Side-chain swaps in a minibinder for a fungal lipase-type domain

The target is a fungal lipase-type domain-containing protein from Hyphomicrobiales.

Target sequence: MQVNISFTITILYKKIYLRLKAQLKMHAFPNISKLASVCLLGATLAFTGCASSSTSNSTPDIKPGKPTIASNNQSAQSDEVRNVINRSKSHVRRTGEIYSMRGLLNVFSRGMDVMAKKLRSKGYDAISYNHSNWQPIANDIVRRAKKKQVSYPIIIMGHSLGGNEATTMANYLGQRGIKVAYVATYDPTETRSVGKNIGTVVNYYLPNGRNIIKRRKGFKGKLKNINVSNITDIKHTNVEKNRKLQQNSYKKISSLTKKLKKSVSKKRRNRKKRS

Starting binder: SDDDDEDEKKFQLKMMLKAMLAQAKAMLAAVEADPEVSSSPEGKALKVRLRGLIYLMENEIEYLEEELA

All structures and binding effects described here are computed predictions, not measurements.

With A30→R in place, in the binder's first helix, predicted binding rises. Arginine, like alanine, rests against target V38, but the binder shifts, and its R49 moves away from both the attraction of target E190 and the repulsion of target R192. These mixed changes do not clearly explain the gain. The mutant becomes the baseline.

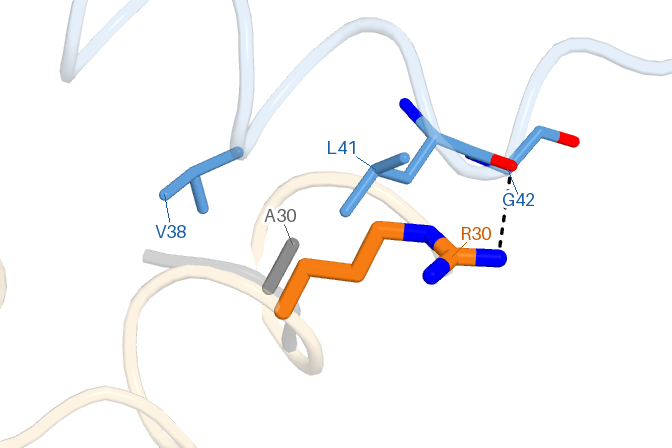
A30→R near target V38, L41 and G42, with the old side chain gray, the new one orange and target residues blue. Throughout, dashed lines are the polar contacts of just the one model drawn; the discussion ignores those that don't recur across predictions.

Were the binder to take on E60→Y, in its third helix, the expected result would be an improvement in binding. Glutamate lies against target F108; tyrosine, in a shifted pose, keeps that contact and also reaches target T237. An aromatic ring probably suits the phenylalanine better than a charged carboxylate does. The baseline now carries both R30 and Y60.

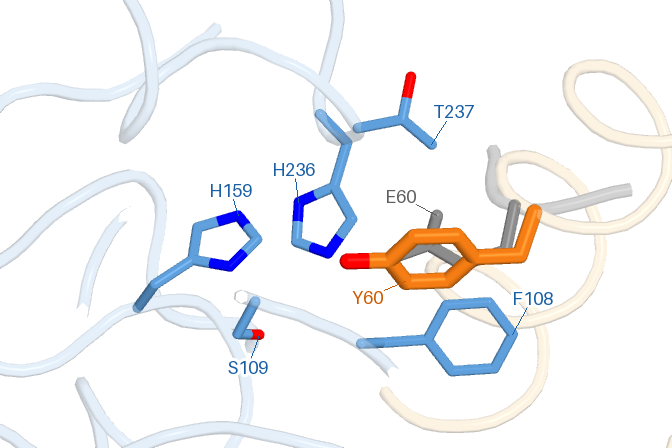
E60→Y near target F108, H236 and T237.

For M20→R, in the first helix, the prediction is no appreciable effect on binding. Methionine only grazes target I16 and L20, whereas arginine hydrogen-bonds to target Q23 as the binder shifts. The new bond may simply offset what is given up, and the baseline keeps M20.

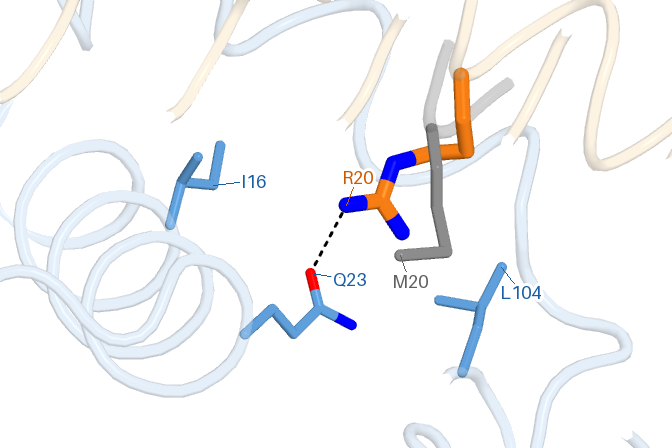
M20→R near target I16, Q23 and L104.

With R49→K in the third helix, modelled binding falls. In the baseline, arginine lies against target H27 and forms a salt bridge with E190, despite the nearby positive charge of target R192. Lysine hardly reaches E190, and the binder docks differently. Charge alone seems insufficient, so arginine's length and broad guanidinium group may matter. R49 stays.

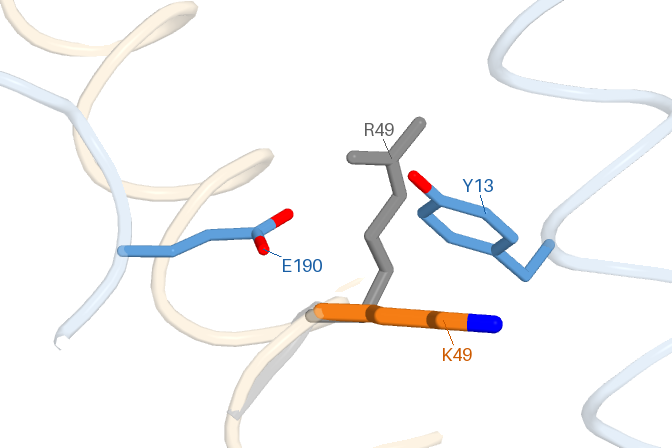
R49→K near target Y13 and E190, with the old binder overlaid on the new pose.

Swapping Q12→Y in the first helix would be expected to leave binding about the same. The pose shifts, but neither side chain makes a lasting contact with the target, so the ring apparently has nothing to contribute. The baseline is unchanged.

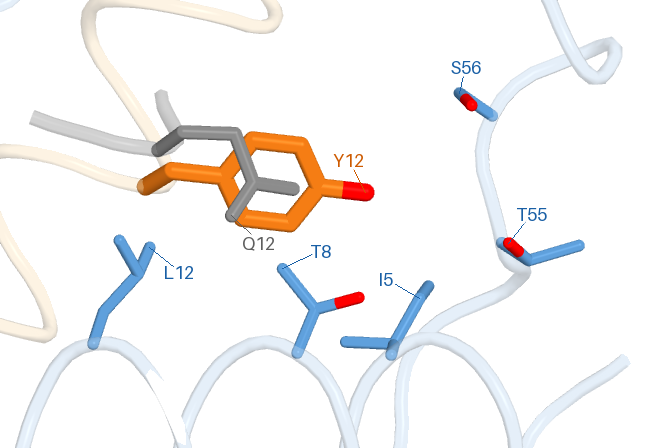
Q12→Y near target I5, T8 and L12.

L56→N, in the third helix, is predicted to be unfavorable. Leucine nestles among target L104, L161, T189 and H236. Asparagine keeps L104 and T189 and hydrogen-bonds to target S160 and H236, but loses L161. The bonds probably fail to repay the lost hydrophobic contact and the cost of taking an amide out of water. Leucine is retained.

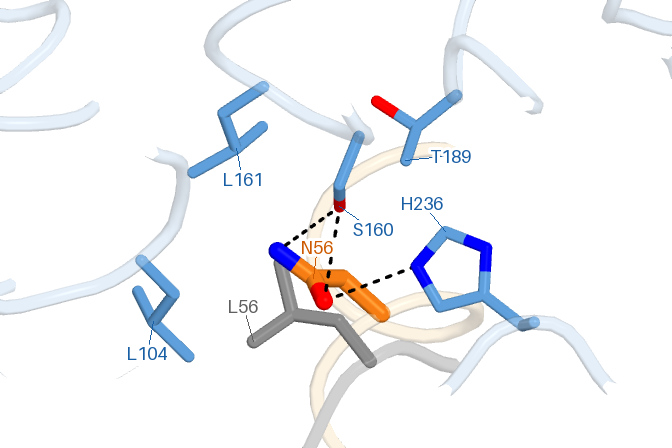
L56→N among target L104, S160, L161, T189 and H236.

With L13→R in the first helix, computed binding weakens. Leucine sits on target V107 and F108, while arginine ends up against target M26 in a different binding arrangement. The nonpolar patch is presumably a poor home for a charge, and the swap is dropped.

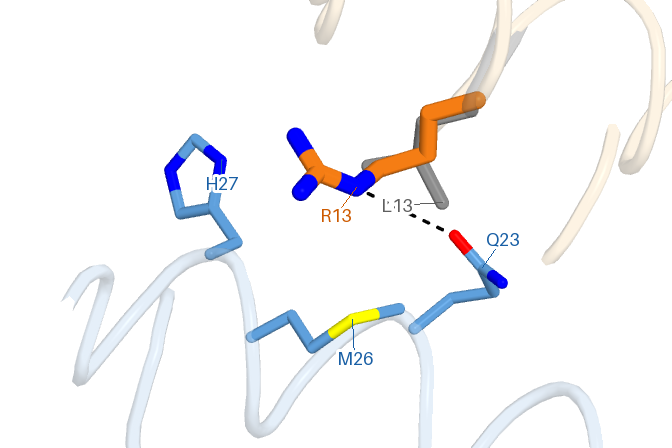
L13→R near target Q23, M26 and H27, with the old binder overlaid on the new pose.

Were the third helix to take on G52→K, the predicted result would be a large loss of binding. Glycine lightly touches target T189, and the lysine mutant cannot be placed on the target reliably. A plausible reading is that the helix runs too close to the target here to admit a long, charged side chain. G52 remains.

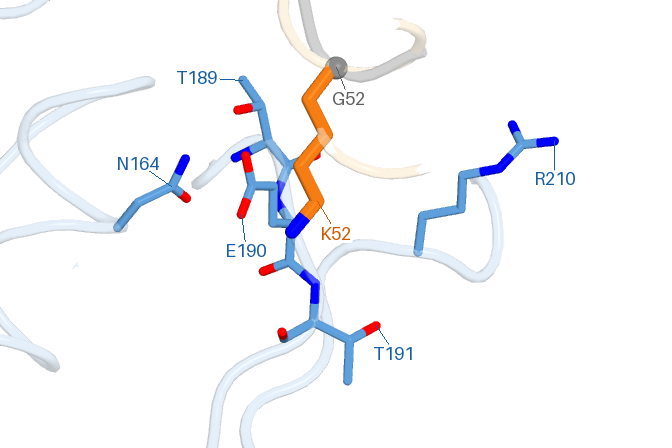
G52→K near target T189, E190 and R210, with the mutant overlaid on the earlier pose.

For R51→Y, also in the third helix, the computed effect is negligible. Arginine lies against target R210 despite their shared positive charge. Tyrosine keeps the contact without the repulsion, and binder R49 gains a contact with target L24. The like-charge pairing therefore seems to cost little, and the baseline keeps R51.

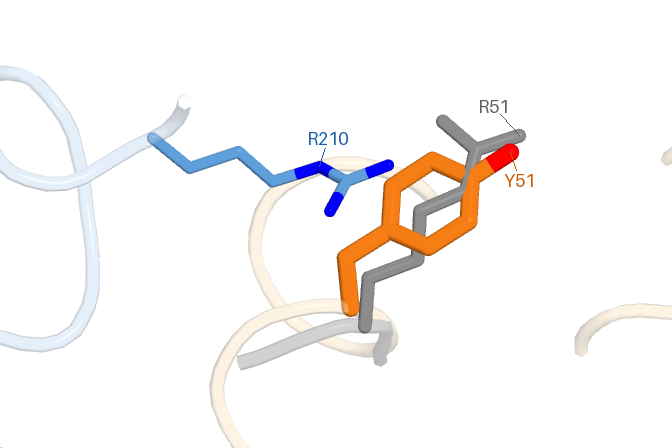
R51→Y beside target R210.

With Y55→H in the third helix, predicted binding falls steeply. Tyrosine hydrogen-bonds to target D187 and leans on H236, whereas the histidine mutant yields no trustworthy complex. Histidine can also donate a hydrogen bond, but may be too short to reach the aspartate. The swap is not kept.

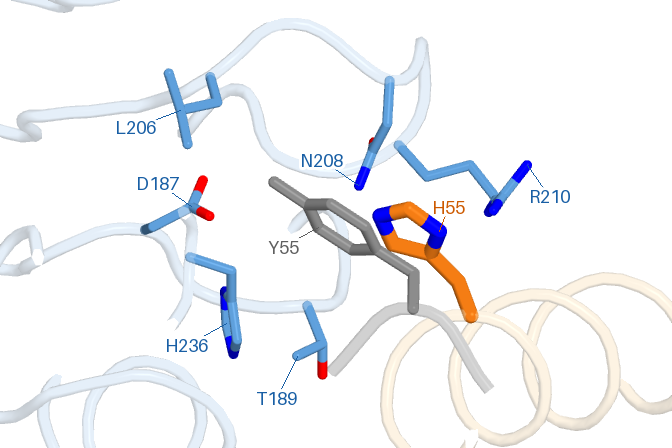
Y55→H near target D187, T189 and H236.

Adopting A19→S in the first helix would bring an expected loss of binding. Alanine brushes target I16, and serine brushes target Y13 instead. As the binder shifts, its K9, M16 and Y55 gain contacts with target S6, Y13 and G209, respectively. The contacts do not explain the loss, though serine's lower helix propensity may contribute. A19 stays.

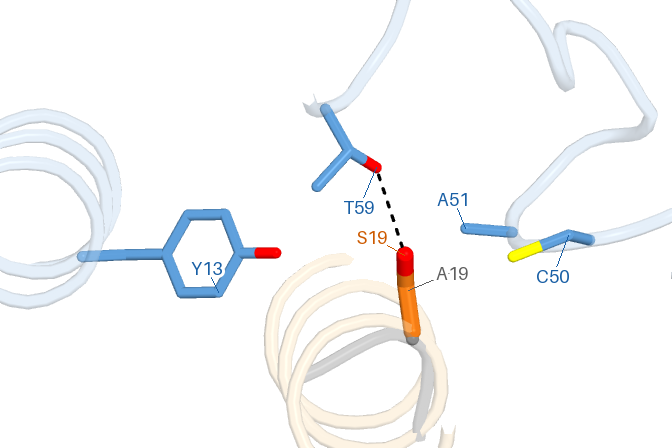
A19→S near target Y13 and C50, with the old binder overlaid on the new pose.

Y55→F is predicted to be strongly unfavorable. The third-helix ring still meets target H236, but without a hydroxyl it cannot bond to D187. New contacts from the first helix, including binder M20 against target L105, do not compensate. Because only the hydroxyl is removed, this mutant points to the hydrogen bond as a major contribution. The baseline keeps tyrosine.

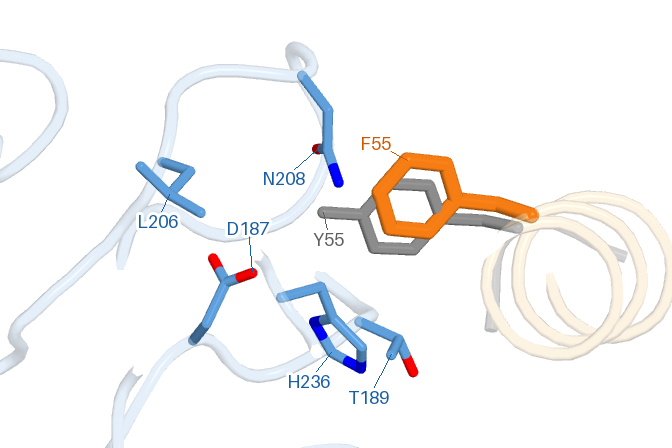
Y55→F near target D187, N208 and H236.

With R49→D in place, modelled binding drops sharply. Arginine's salt bridge gives way to a negative charge close to target E190. In the shifted pose, aspartate touches target I16 and pairs with target R19, but neither these nor new contacts elsewhere rescue the mutant. Repulsion probably compounds the loss of reach already suspected with lysine, and the swap is discarded.

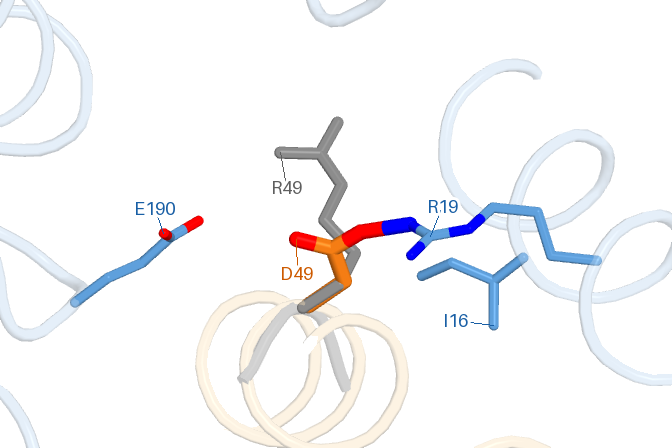
R49→D near target I16, R19 and E190, with the old binder overlaid on the new pose.

Were the binder to take on Y55→V, the computed result would be a large loss of binding. Valine holds neither target D187 nor H236. Nearby, binder V48 loses target E190 and binder N59 loses H236, although binder D34 gains a salt bridge with target K34. Like histidine and phenylalanine, valine lacks the far-reaching hydroxyl that this site appears to need. Y55 is retained.

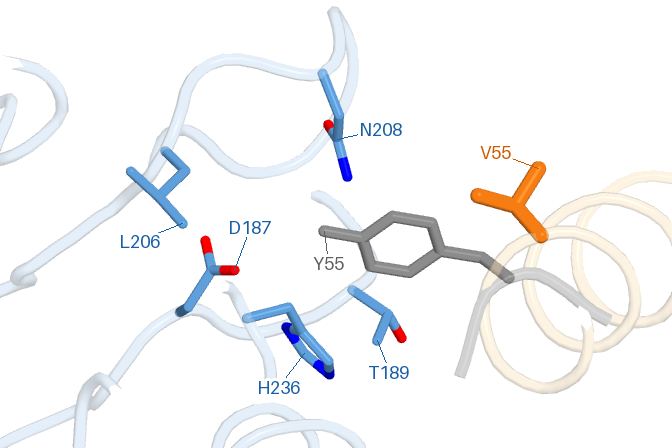
Y55→V near target D187, T189 and H236.

For L17→F, in the first helix, the prediction is little or no effect. Leucine contacts target F108; phenylalanine contacts target L104 instead, while binder Y63 picks up F108 in the shifted pose. One hydrophobic arrangement seems to replace another of similar worth, and the baseline keeps L17.

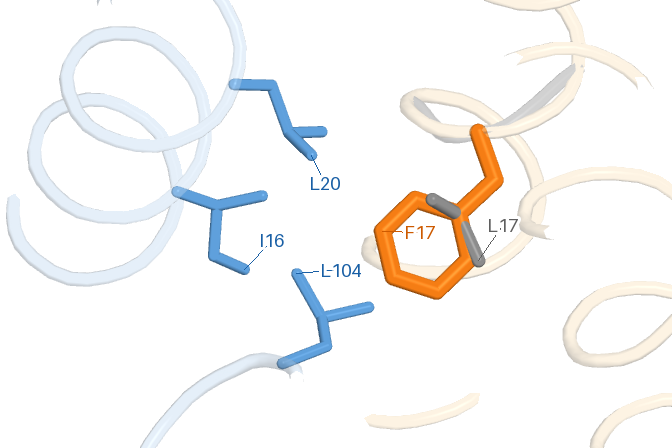
L17→F near target I16, L20 and L104, with the old binder overlaid on the new pose.

With Q23→R in the first helix, predicted binding stays about level. Glutamine rests on target L20, whereas arginine finds no stable partner. The binder shifts, its D34 forms a salt bridge with target K34, and its R49 settles against target E190. These gains may balance the lost contact, and the baseline stands.

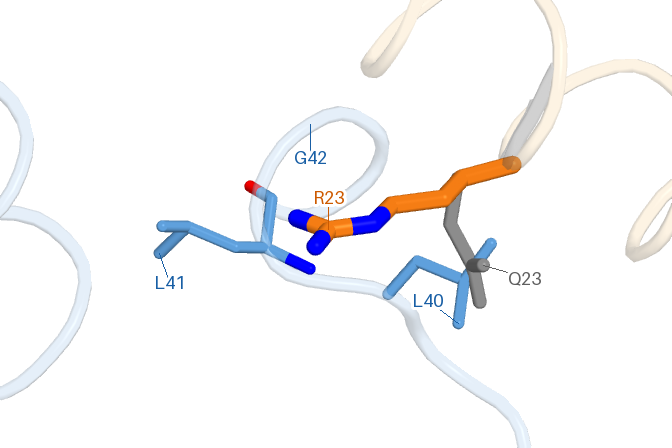
Q23→R near target L40, L41 and G42, with the old binder overlaid on the new pose.

Swapping M16→E in the first helix would be expected to weaken binding. Methionine just skims target L105, and glutamate has no persistent contact. As the pose shifts, binder L13 loses target F108 and binder L56 loses target L104, although binder Y55 and Y63 gain contacts. The charge may unsettle the neighboring hydrophobic packing, and M16 is kept.

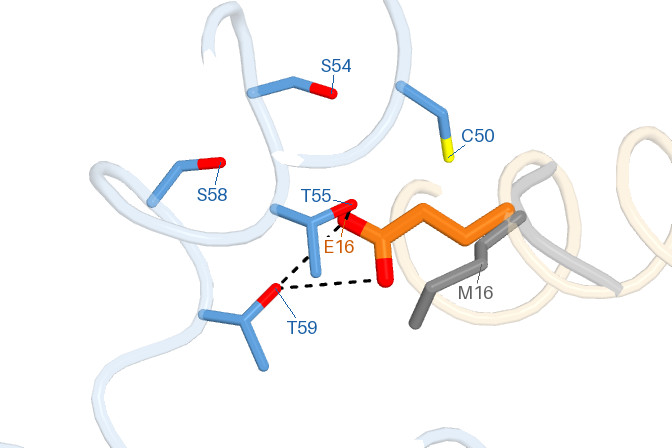
M16→E near target C50, S54 and T55, with the old binder overlaid on the new pose.

The best design overall carries A30→R and E60→Y. It is predicted to bind far better than the starting binder, with a confidently modelled interface in which R30 now rests on target L41.

Final binder: SDDDDEDEKKFQLKMMLKAMLAQAKAMLARVEADPEVSSSPEGKALKVRLRGLIYLMENYIEYLEEELA

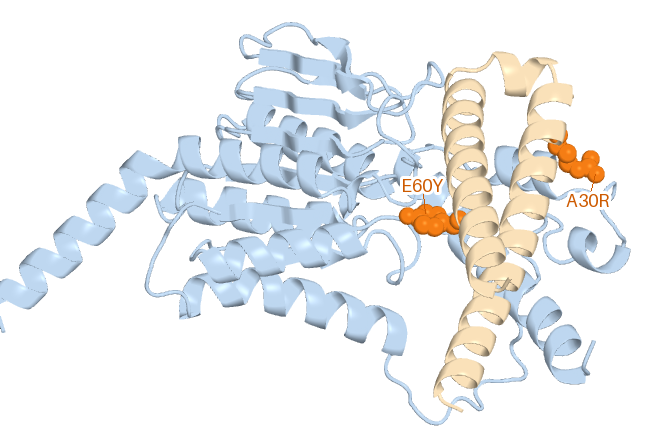
The final complex, with the target pale blue, the binder pale orange and the side chains that differ from the start as orange spheres.

The predictions favor a binder that grips this target mainly through its third helix. They call for tyrosine at binder position 55 to hydrogen-bond to target D187, arginine at 49 to pair with target E190, and leucine at 56 to sit between target L104 and L161. Glycine at 52 appears to allow a close approach to target T189, and tyrosine at 60 covers target F108 and T237. In the first helix, they favor leucine at 13 against target V107 and F108, methionine at 16, alanine at 19 and arginine at 30. Binder positions 12, 17, 20, 23 and 51 each tolerate the one alternative tried, without a predicted gain. The changes to avoid are removing the Y55 hydroxyl, shortening R49 or reversing its charge, putting a long, charged side chain at 52, and introducing polar or charged groups at 13, 16, 19 or 56.